User: The target is a DUF1659 domain-containing protein from Dellaglioa algida: MSKTWVKTNVIVEGLSTDGVERKRSFANITENASNEAIAQLGATVASLTGDNTVKMTIRTESSILA

The starting antibody Fv, numbered sequentially along each chain, is: VH: QVQLQESGPGLVKPSETLSLTCTVSGGSISSSYYNWGWIRQPPGKGLEWIGSIYYTGITNYNPSLKSRVTISVDTSKNQFSLKMNSMTAADTAVYYCARGAPYYESENEIVFNSKFDYWGQGTLVTVSS VL: QSALTQPPSVSGAPGQRVAISCTGSSAYIGDYNSVHWYQQLPRTAPKLLIYGNSNRPSGVPDRFSGSQSGTSASLVITGLQPEDEADYFCQSRENILDGGVFGTGTKVTVL

This is the structural model for those sequences.
Amino acid sequence: MSKTWVKTNVIVEGLSTDGVERKRSFANITENASNEAIAQLGATVASLTGDNTVKMTIRTESSILA
Amino acid sequence: QVQLQESGPGLVKPSETLSLTCTVSGGSISSSYYNWGWIRQPPGKGLEWIGSIYYTGITNYNPSLKSRVTISVDTSKNQFSLKMNSMTAADTAVYYCARGAPYYESENEIVFNSKFDYWGQGTLVTVSS
Amino acid sequence: QSALTQPPSVSGAPGQRVAISCTGSSAYIGDYNSVHWYQQLPRTAPKLLIYGNSNRPSGVPDRFSGSQSGTSASLVITGLQPEDEADYFCQSRENILDGGVFGTGTKVTVL
Repeated sequence: MSKTWVKTNVIVEGLSTDGVERKRSFANITENASNEAIAQLGATVASLTGDNTVKMTIRTESSILA
Repeated sequence: QVQLQESGPGLVKPSETLSLTCTVSGGSISSSYYNWGWIRQPPGKGLEWIGSIYYTGITNYNPSLKSRVTISVDTSKNQFSLKMNSMTAADTAVYYCARGAPYYESENEIVFNSKFDYWGQGTLVTVSS
Repeated sequence: QSALTQPPSVSGAPGQRVAISCTGSSAYIGDYNSVHWYQQLPRTAPKLLIYGNSNRPSGVPDRFSGSQSGTSASLVITGLQPEDEADYFCQSRENILDGGVFGTGTKVTVL
């Protein structure tokens, strides 16, 4: 049984200074993206938006061949 | 193994500026994953977060101290620094540098409520005339 | 005055269980703000003990456990040992701050 990577998406959850939640979705994350690169995306979003990045969700899809 | 070491003067006169440096060894300060923090502890009292910096220069400060604190990074020396203006006797404390890290709550969720997983040994700074 | 309140002290005999509370408002403990715990032995730097409410870093004994419910978090030490005599601090952040706020601290005394 084999497992083949299909895609990785990242959802960045931000929280504004007045408590407003914002979610931003990023597609086309490479299979080999390092933990540092993924965390940098969160920090970059915070810098560009002025929100605090509070959580990131990494969604990986793989196919399974029998 | 990552190690952090504070350096700077142990005695500061009232109204003057404290300047401390933290040297990181056994790992690189140039990391998008970690941030670098300053925490202080007055003798016999609790811990107070001062502020934190990413190697890119992005900073966060304790709002109660923000008006007199500057944190900076020098990636070429693998160091980050604290400047605190207008020191008073109330600022006498042990000053720690520490590495802040997000963590995985599950395999696919990174939480950015930073934990401080490595600390320097601390340096006592006394404010006295 | 402090955003995160802990009892000033707790004590127990060797082998017993002690629990330390950390109480805040929803701005500090809740869905977006998990709690970390630090052990500070006398005259040493703090050491990360528990993170994300209940996770133990490698090297921390399983007699240390953490939990969170509502706006309160708890650190439990079972099988209390003499070397557990230390100060313990909870830590979280305000919703808009990174790096955060520490609790008032609890001294654990082993009788």

Where is the site?

Model: It spans a helical face of the target, N35 to S47, and neighboring strands, including L15, E21 and N52 to I58. Heavy-chain CDR-H3 pairs backbone to backbone with target V54, M56 and I58. All structures and outcomes here are model predictions, not measurements.

User: Heavy-chain I110 touches target I58, heavy-chain F112 sits against target A39, T53, V54 and M56, and light-chain I96 meets target T17. With heavy-chain I110T and F112Y plus light-chain I96V, is the binder predicted to become less sticky?

Model: Yes, less sticky, with no reliable pose. Adding hydroxyls at two hydrophobic contacts may be responsible.

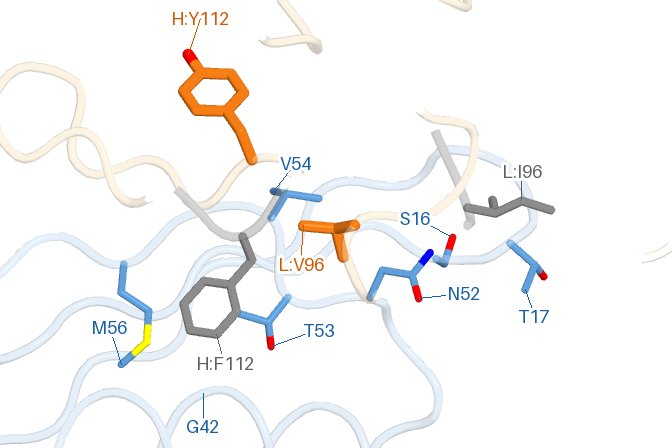
Light-chain I96V and heavy-chain F112Y are overlaid on the baseline pose near target T17 and V54, with old side chains gray, new ones orange and the target blue. These views use one predicted model apiece and draw its polar contacts as dashes; a bond that most other predictions lack is treated as absent in the text.

User: Heavy-chain Y55 grazes target Q40, while heavy-chain Y104, E109 and I110 contact target N35, K55 and I58, respectively. If we make Y55D, Y104F, E109K and I110E, do we lose predicted affinity?

Model: Yes, it falls sharply, and the pose is uncertain. Lysine may repel target K55, and glutamate seems ill suited to hydrophobic I58.

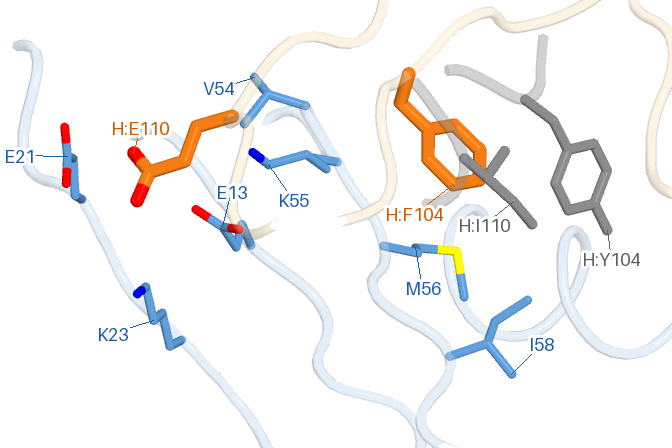
Heavy-chain I110E and Y104F are overlaid on the baseline pose near target K55, M56 and I58.

User: Heavy-chain T56, in CDR-H2, has no stable target contact. Quick check on T56S: predicted gain, loss, or wash?

Model: A large gain, making this candidate the baseline. Serine makes no stable contact either, so the contacts leave this unexplained.

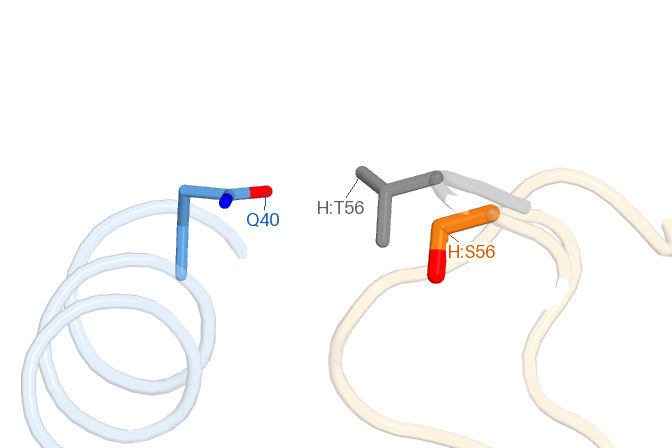
Heavy-chain T56S appears with target Q40.

User: Heavy-chain I58 and light-chain D98 lack steady contacts, while light-chain I96 touches target T17 and N52. What would you expect heavy-chain I58M with light-chain I96V and D98T to do to binding?

Model: Probably weaken it greatly. Methionine reaches target A46 and S47, threonine meets N52, and valine keeps the old contacts. However, heavy-chain S32 loses target E36 and A39, which may outweigh the additions.

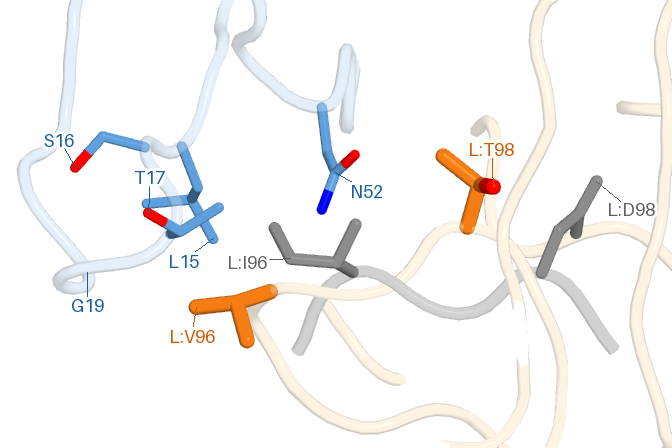
Light-chain I96V and D98T appear near target T17 and N52.

User: Heavy-chain Y104 hydrogen-bonds to target N35, heavy-chain V111 rests on target K55, and light-chain I96 touches target T17 and N52. With heavy-chain Y104I and V111W plus light-chain I96V, does predicted stickiness drop?

Model: No, it rises, and all three join the baseline. The new residues touch target N35, K55 and T17, without the hydrogen bonds to N35 and N52. Tryptophan may cover the lysine's hydrocarbon stem better, though no replacement is isolated.

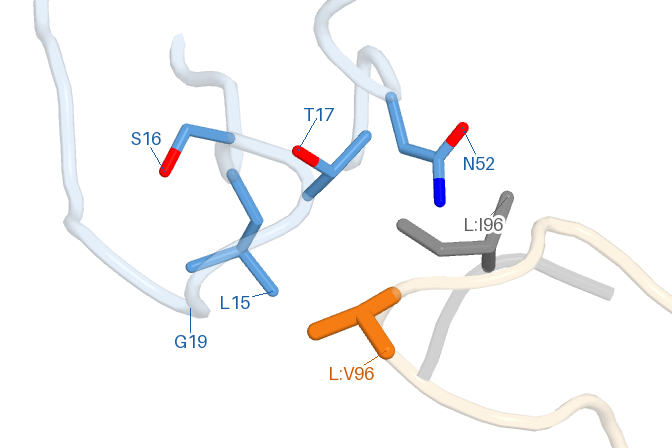
Light-chain I96V appears near target T17 and N52.

User: Heavy-chain Y33 lies against target E36 and A39, and heavy-chain E109 salt-bridges to target K55. Light-chain N95 touches target L15 and N52, and light-chain V96 meets target T17. Do heavy-chain Y33F and E109N with light-chain N95G and V96T cost predicted affinity?

Model: Yes, a great deal. Phenylalanine keeps its contacts, asparagine trades the salt bridge for a hydrogen bond to target T57, and threonine shifts to N52. Glycine gives up target L15 and the N52 hydrogen bond, so several losses may add up.

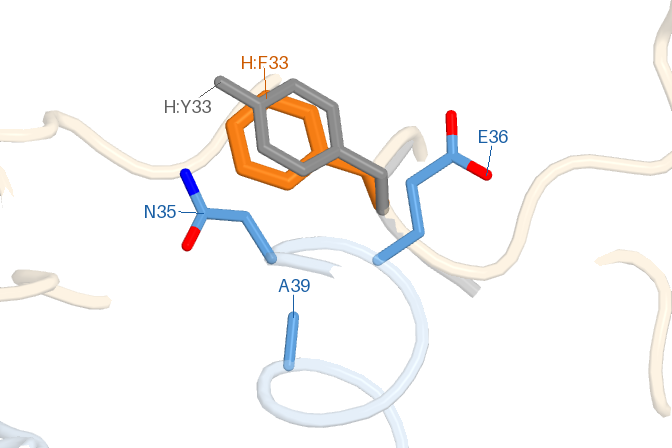
Heavy-chain Y33F appears near target E36 and A39, with the baseline overlaid on the new pose.

User: Heavy-chain Y33 and F112 both touch the target helix, and light-chain R93 hydrogen-bonds to target T53's backbone. Heavy-chain Y33G and F112R with light-chain R93L: predicted gain, loss, or wash?

Model: A large loss. Glycine makes only a backbone bond to target E36, arginine loses A39 and M56, and leucine just brushes N52. Removing two rings probably strips out useful packing.

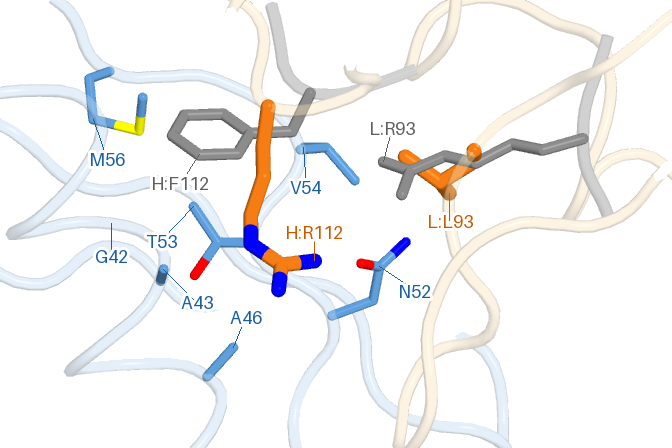
Heavy-chain F112R and light-chain R93L appear near target N52, T53 and M56.

User: Heavy-chain Y34 has no steady partner, heavy-chain I104 touches target N35, and heavy-chain Y33 and F112 share target A39. What do you expect from Y33M, Y34T, I104V and F112L?

Model: Probably weaker binding. Methionine preserves its contacts and threonine adds none, but valine hardly reaches target N35 and leucine loses A39. The smaller side chains may underfill the site.

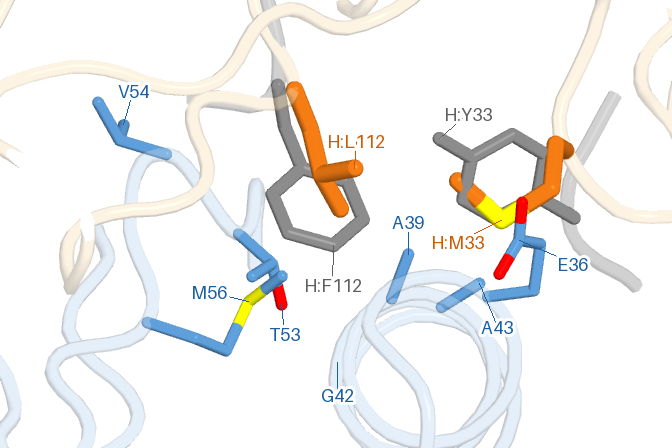
Heavy-chain F112L and Y33M appear near target E36, A39 and M56.

User: Heavy-chain I58 skims target S47, light-chain N95 contacts target L15 and N52, and heavy-chain Y34 and light-chain G99 have no regular partners. With heavy-chain Y34L and I58M plus light-chain N95D and G99N, is the binder modelled as less sticky?

Model: No, stickier, and this candidate becomes the baseline. Aspartate keeps both contacts and the other three make no steady ones, so the interface offers no clear explanation.

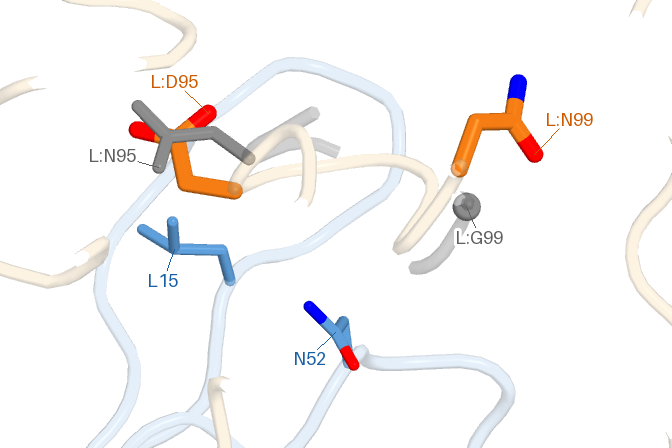
Light-chain N95D and G99N appear near target L15 and N52.

User: Heavy-chain W111 touches target K55. Light-chain Y32 hydrogen-bonds to target E13 and E21, while light-chain V96 and D98 meet target T17 and N52. If we make heavy-chain W111Y and light-chain Y32Q, V96Q and D98L, does predicted affinity fall?

Model: No, it roughly holds, and the baseline stays. Tyrosine still covers target K55, while the glutamines make little contact. Leucine spreads over target L15, N52 and V54, perhaps compensating.

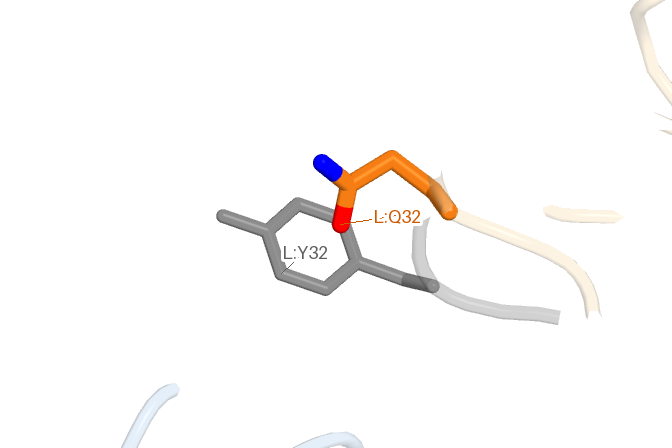
Light-chain Y32Q appears with the baseline overlaid on the new pose and no target residue close enough to draw.

User: Heavy-chain I104 touches target N35, heavy-chain N108 lies against target I58, and heavy-chain F112 sits between the target's helix and strand. I104F, N108V and F112Y: predicted gain, loss, or wash?

Model: A loss. Phenylalanine retains target N35, and valine keeps only the backbone bond to I58. Tyrosine hydrogen-bonds to target A39's backbone but loses M56, hinting that a hydroxyl fits awkwardly here.

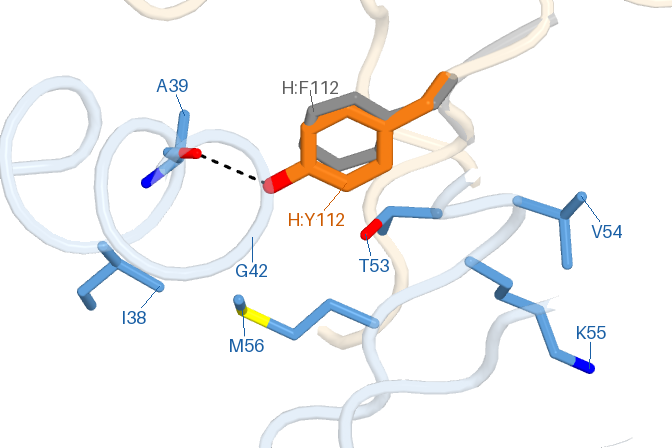
Heavy-chain F112Y appears near target A39, G42 and M56.

User: Light-chain V96 rests on target T17. What would you expect V96T to do to binding, if anything?

Model: Probably nothing, so valine stays. Threonine touches target L15 and T17, and its similar shape may suffice, although heavy-chain E109 loses its salt bridge.

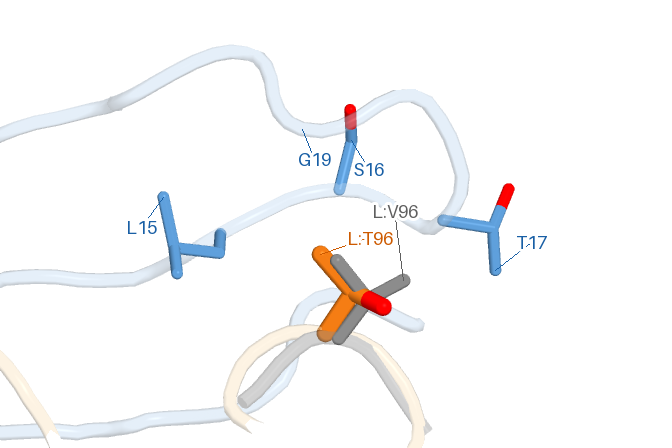
Light-chain V96T appears near target L15 and T17.

User: Heavy-chain I110 nestles against target I38, A39 and I58. Light-chain Y32 bonds to target E13 and E21, and light-chain D95 contacts target L15 and N52. With heavy-chain I110A plus light-chain Y32F and D95E, is the binder predicted to be less sticky?

Model: Yes, much less. Alanine keeps only the backbone bond to target M56, phenylalanine loses both hydrogen bonds, and glutamate preserves its contacts. The missing isoleucine bulk is a plausible cause, since those hydrogen bonds also vanish in the neutral candidate carrying light-chain Y32Q.

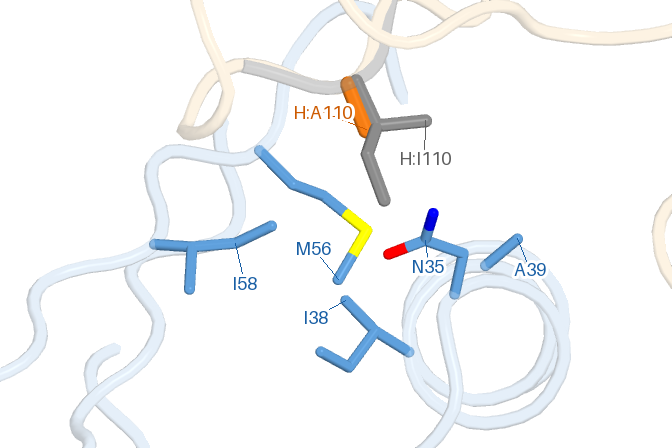
Heavy-chain I110A appears near target I38, A39 and I58.

User: Heavy-chain S32 grazes the target helix and heavy-chain Y33 lies on it. Heavy-chain F112 pairs with target V54, and light-chain Y32 bonds to target E13 and E21. Do we lose predicted affinity with heavy-chain S32L, Y33I and F112P plus light-chain Y32F?

Model: Yes, it falls steeply. Leucine only brushes target Q40, isoleucine loses it, and phenylalanine drops the hydrogen bonds. Proline, lacking an amide hydrogen, loses the backbone pairing with target V54 and also leaves the helix, probably loosening CDR-H3.

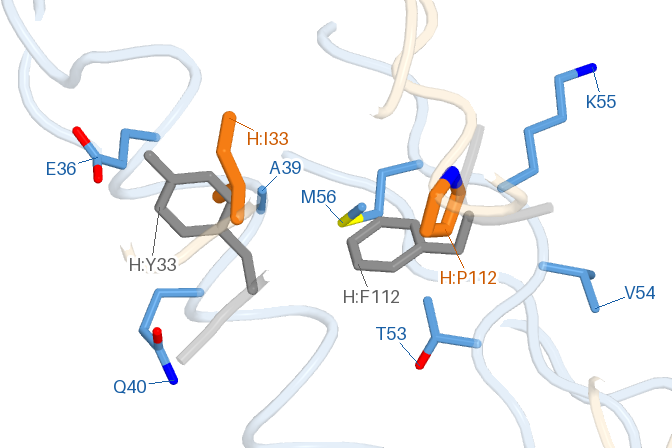
Heavy-chain F112P and Y33I appear near target A39, Q40 and V54.

User: Heavy-chain N108, I110 and F112 line the target strand, the latter two also touching the helix, and light-chain D98 meets target N52. Heavy-chain N108D, I110V and F112Y with light-chain D98F: predicted gain, loss, or wash?

Model: A large loss. The strand pairing survives, phenylalanine touches target N52, and tyrosine bonds to A39 while keeping M56. Aspartate loses packing against target I58, and valine trades I38, A39 and I58 for M56, so thinner packing may be the cost.

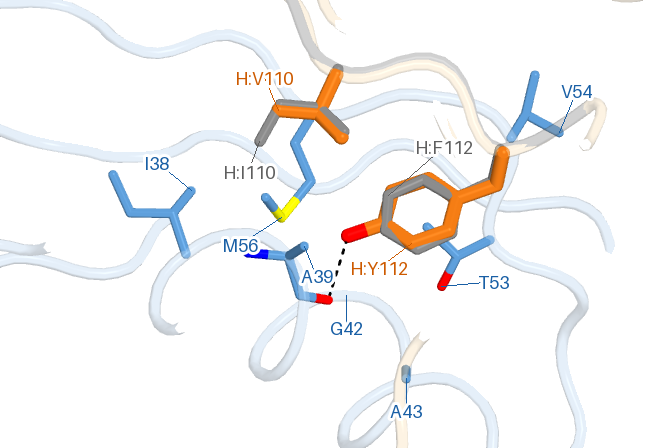
Heavy-chain F112Y and I110V appear near target I38, A39 and M56.

User: Which design comes out best?

Model: The one carrying heavy-chain Y34L, T56S, I58M, Y104I and V111W with light-chain N95D, I96V and G99N. It is predicted to bind far better than the start, with a confidently modelled interface: VH: QVQLQESGPGLVKPSETLSLTCTVSGGSISSSYLNWGWIRQPPGKGLEWIGSIYYSGMTNYNPSLKSRVTISVDTSKNQFSLKMNSMTAADTAVYYCARGAPYIESENEIWFNSKFDYWGQGTLVTVSS VL: QSALTQPPSVSGAPGQRVAISCTGSSAYIGDYNSVHWYQQLPRTAPKLLIYGNSNRPSGVPDRFSGSQSGTSASLVITGLQPEDEADYFCQSREDVLDNGVFGTGTKVTVL

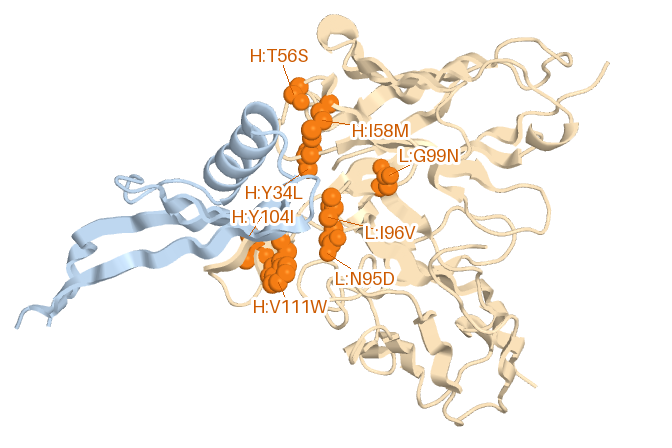
The final complex shows the target in pale blue, the binder in pale orange and the changed side chains as orange spheres.

User: What does this target want from a binder?

Model: The predictions favor a CDR-H3 whose heavy-chain positions 108, 110 and 112 pair with the target strand, with isoleucine at 110 and phenylalanine at 112 filling the hydrophobic space beside the helix. They also favor heavy-chain Y33 and I104 on that helix, an acid at heavy-chain 109 and an aromatic at 111 beside target K55, and serine at heavy-chain 56.

Light-chain Y32 and D95 contact the target around E21 and N52, while light-chain 96 accepts valine or threonine. Smaller, polar or charged residues at heavy-chain 110 or 112, and proline at 112, look best avoided, although those replacements only appear in combinations.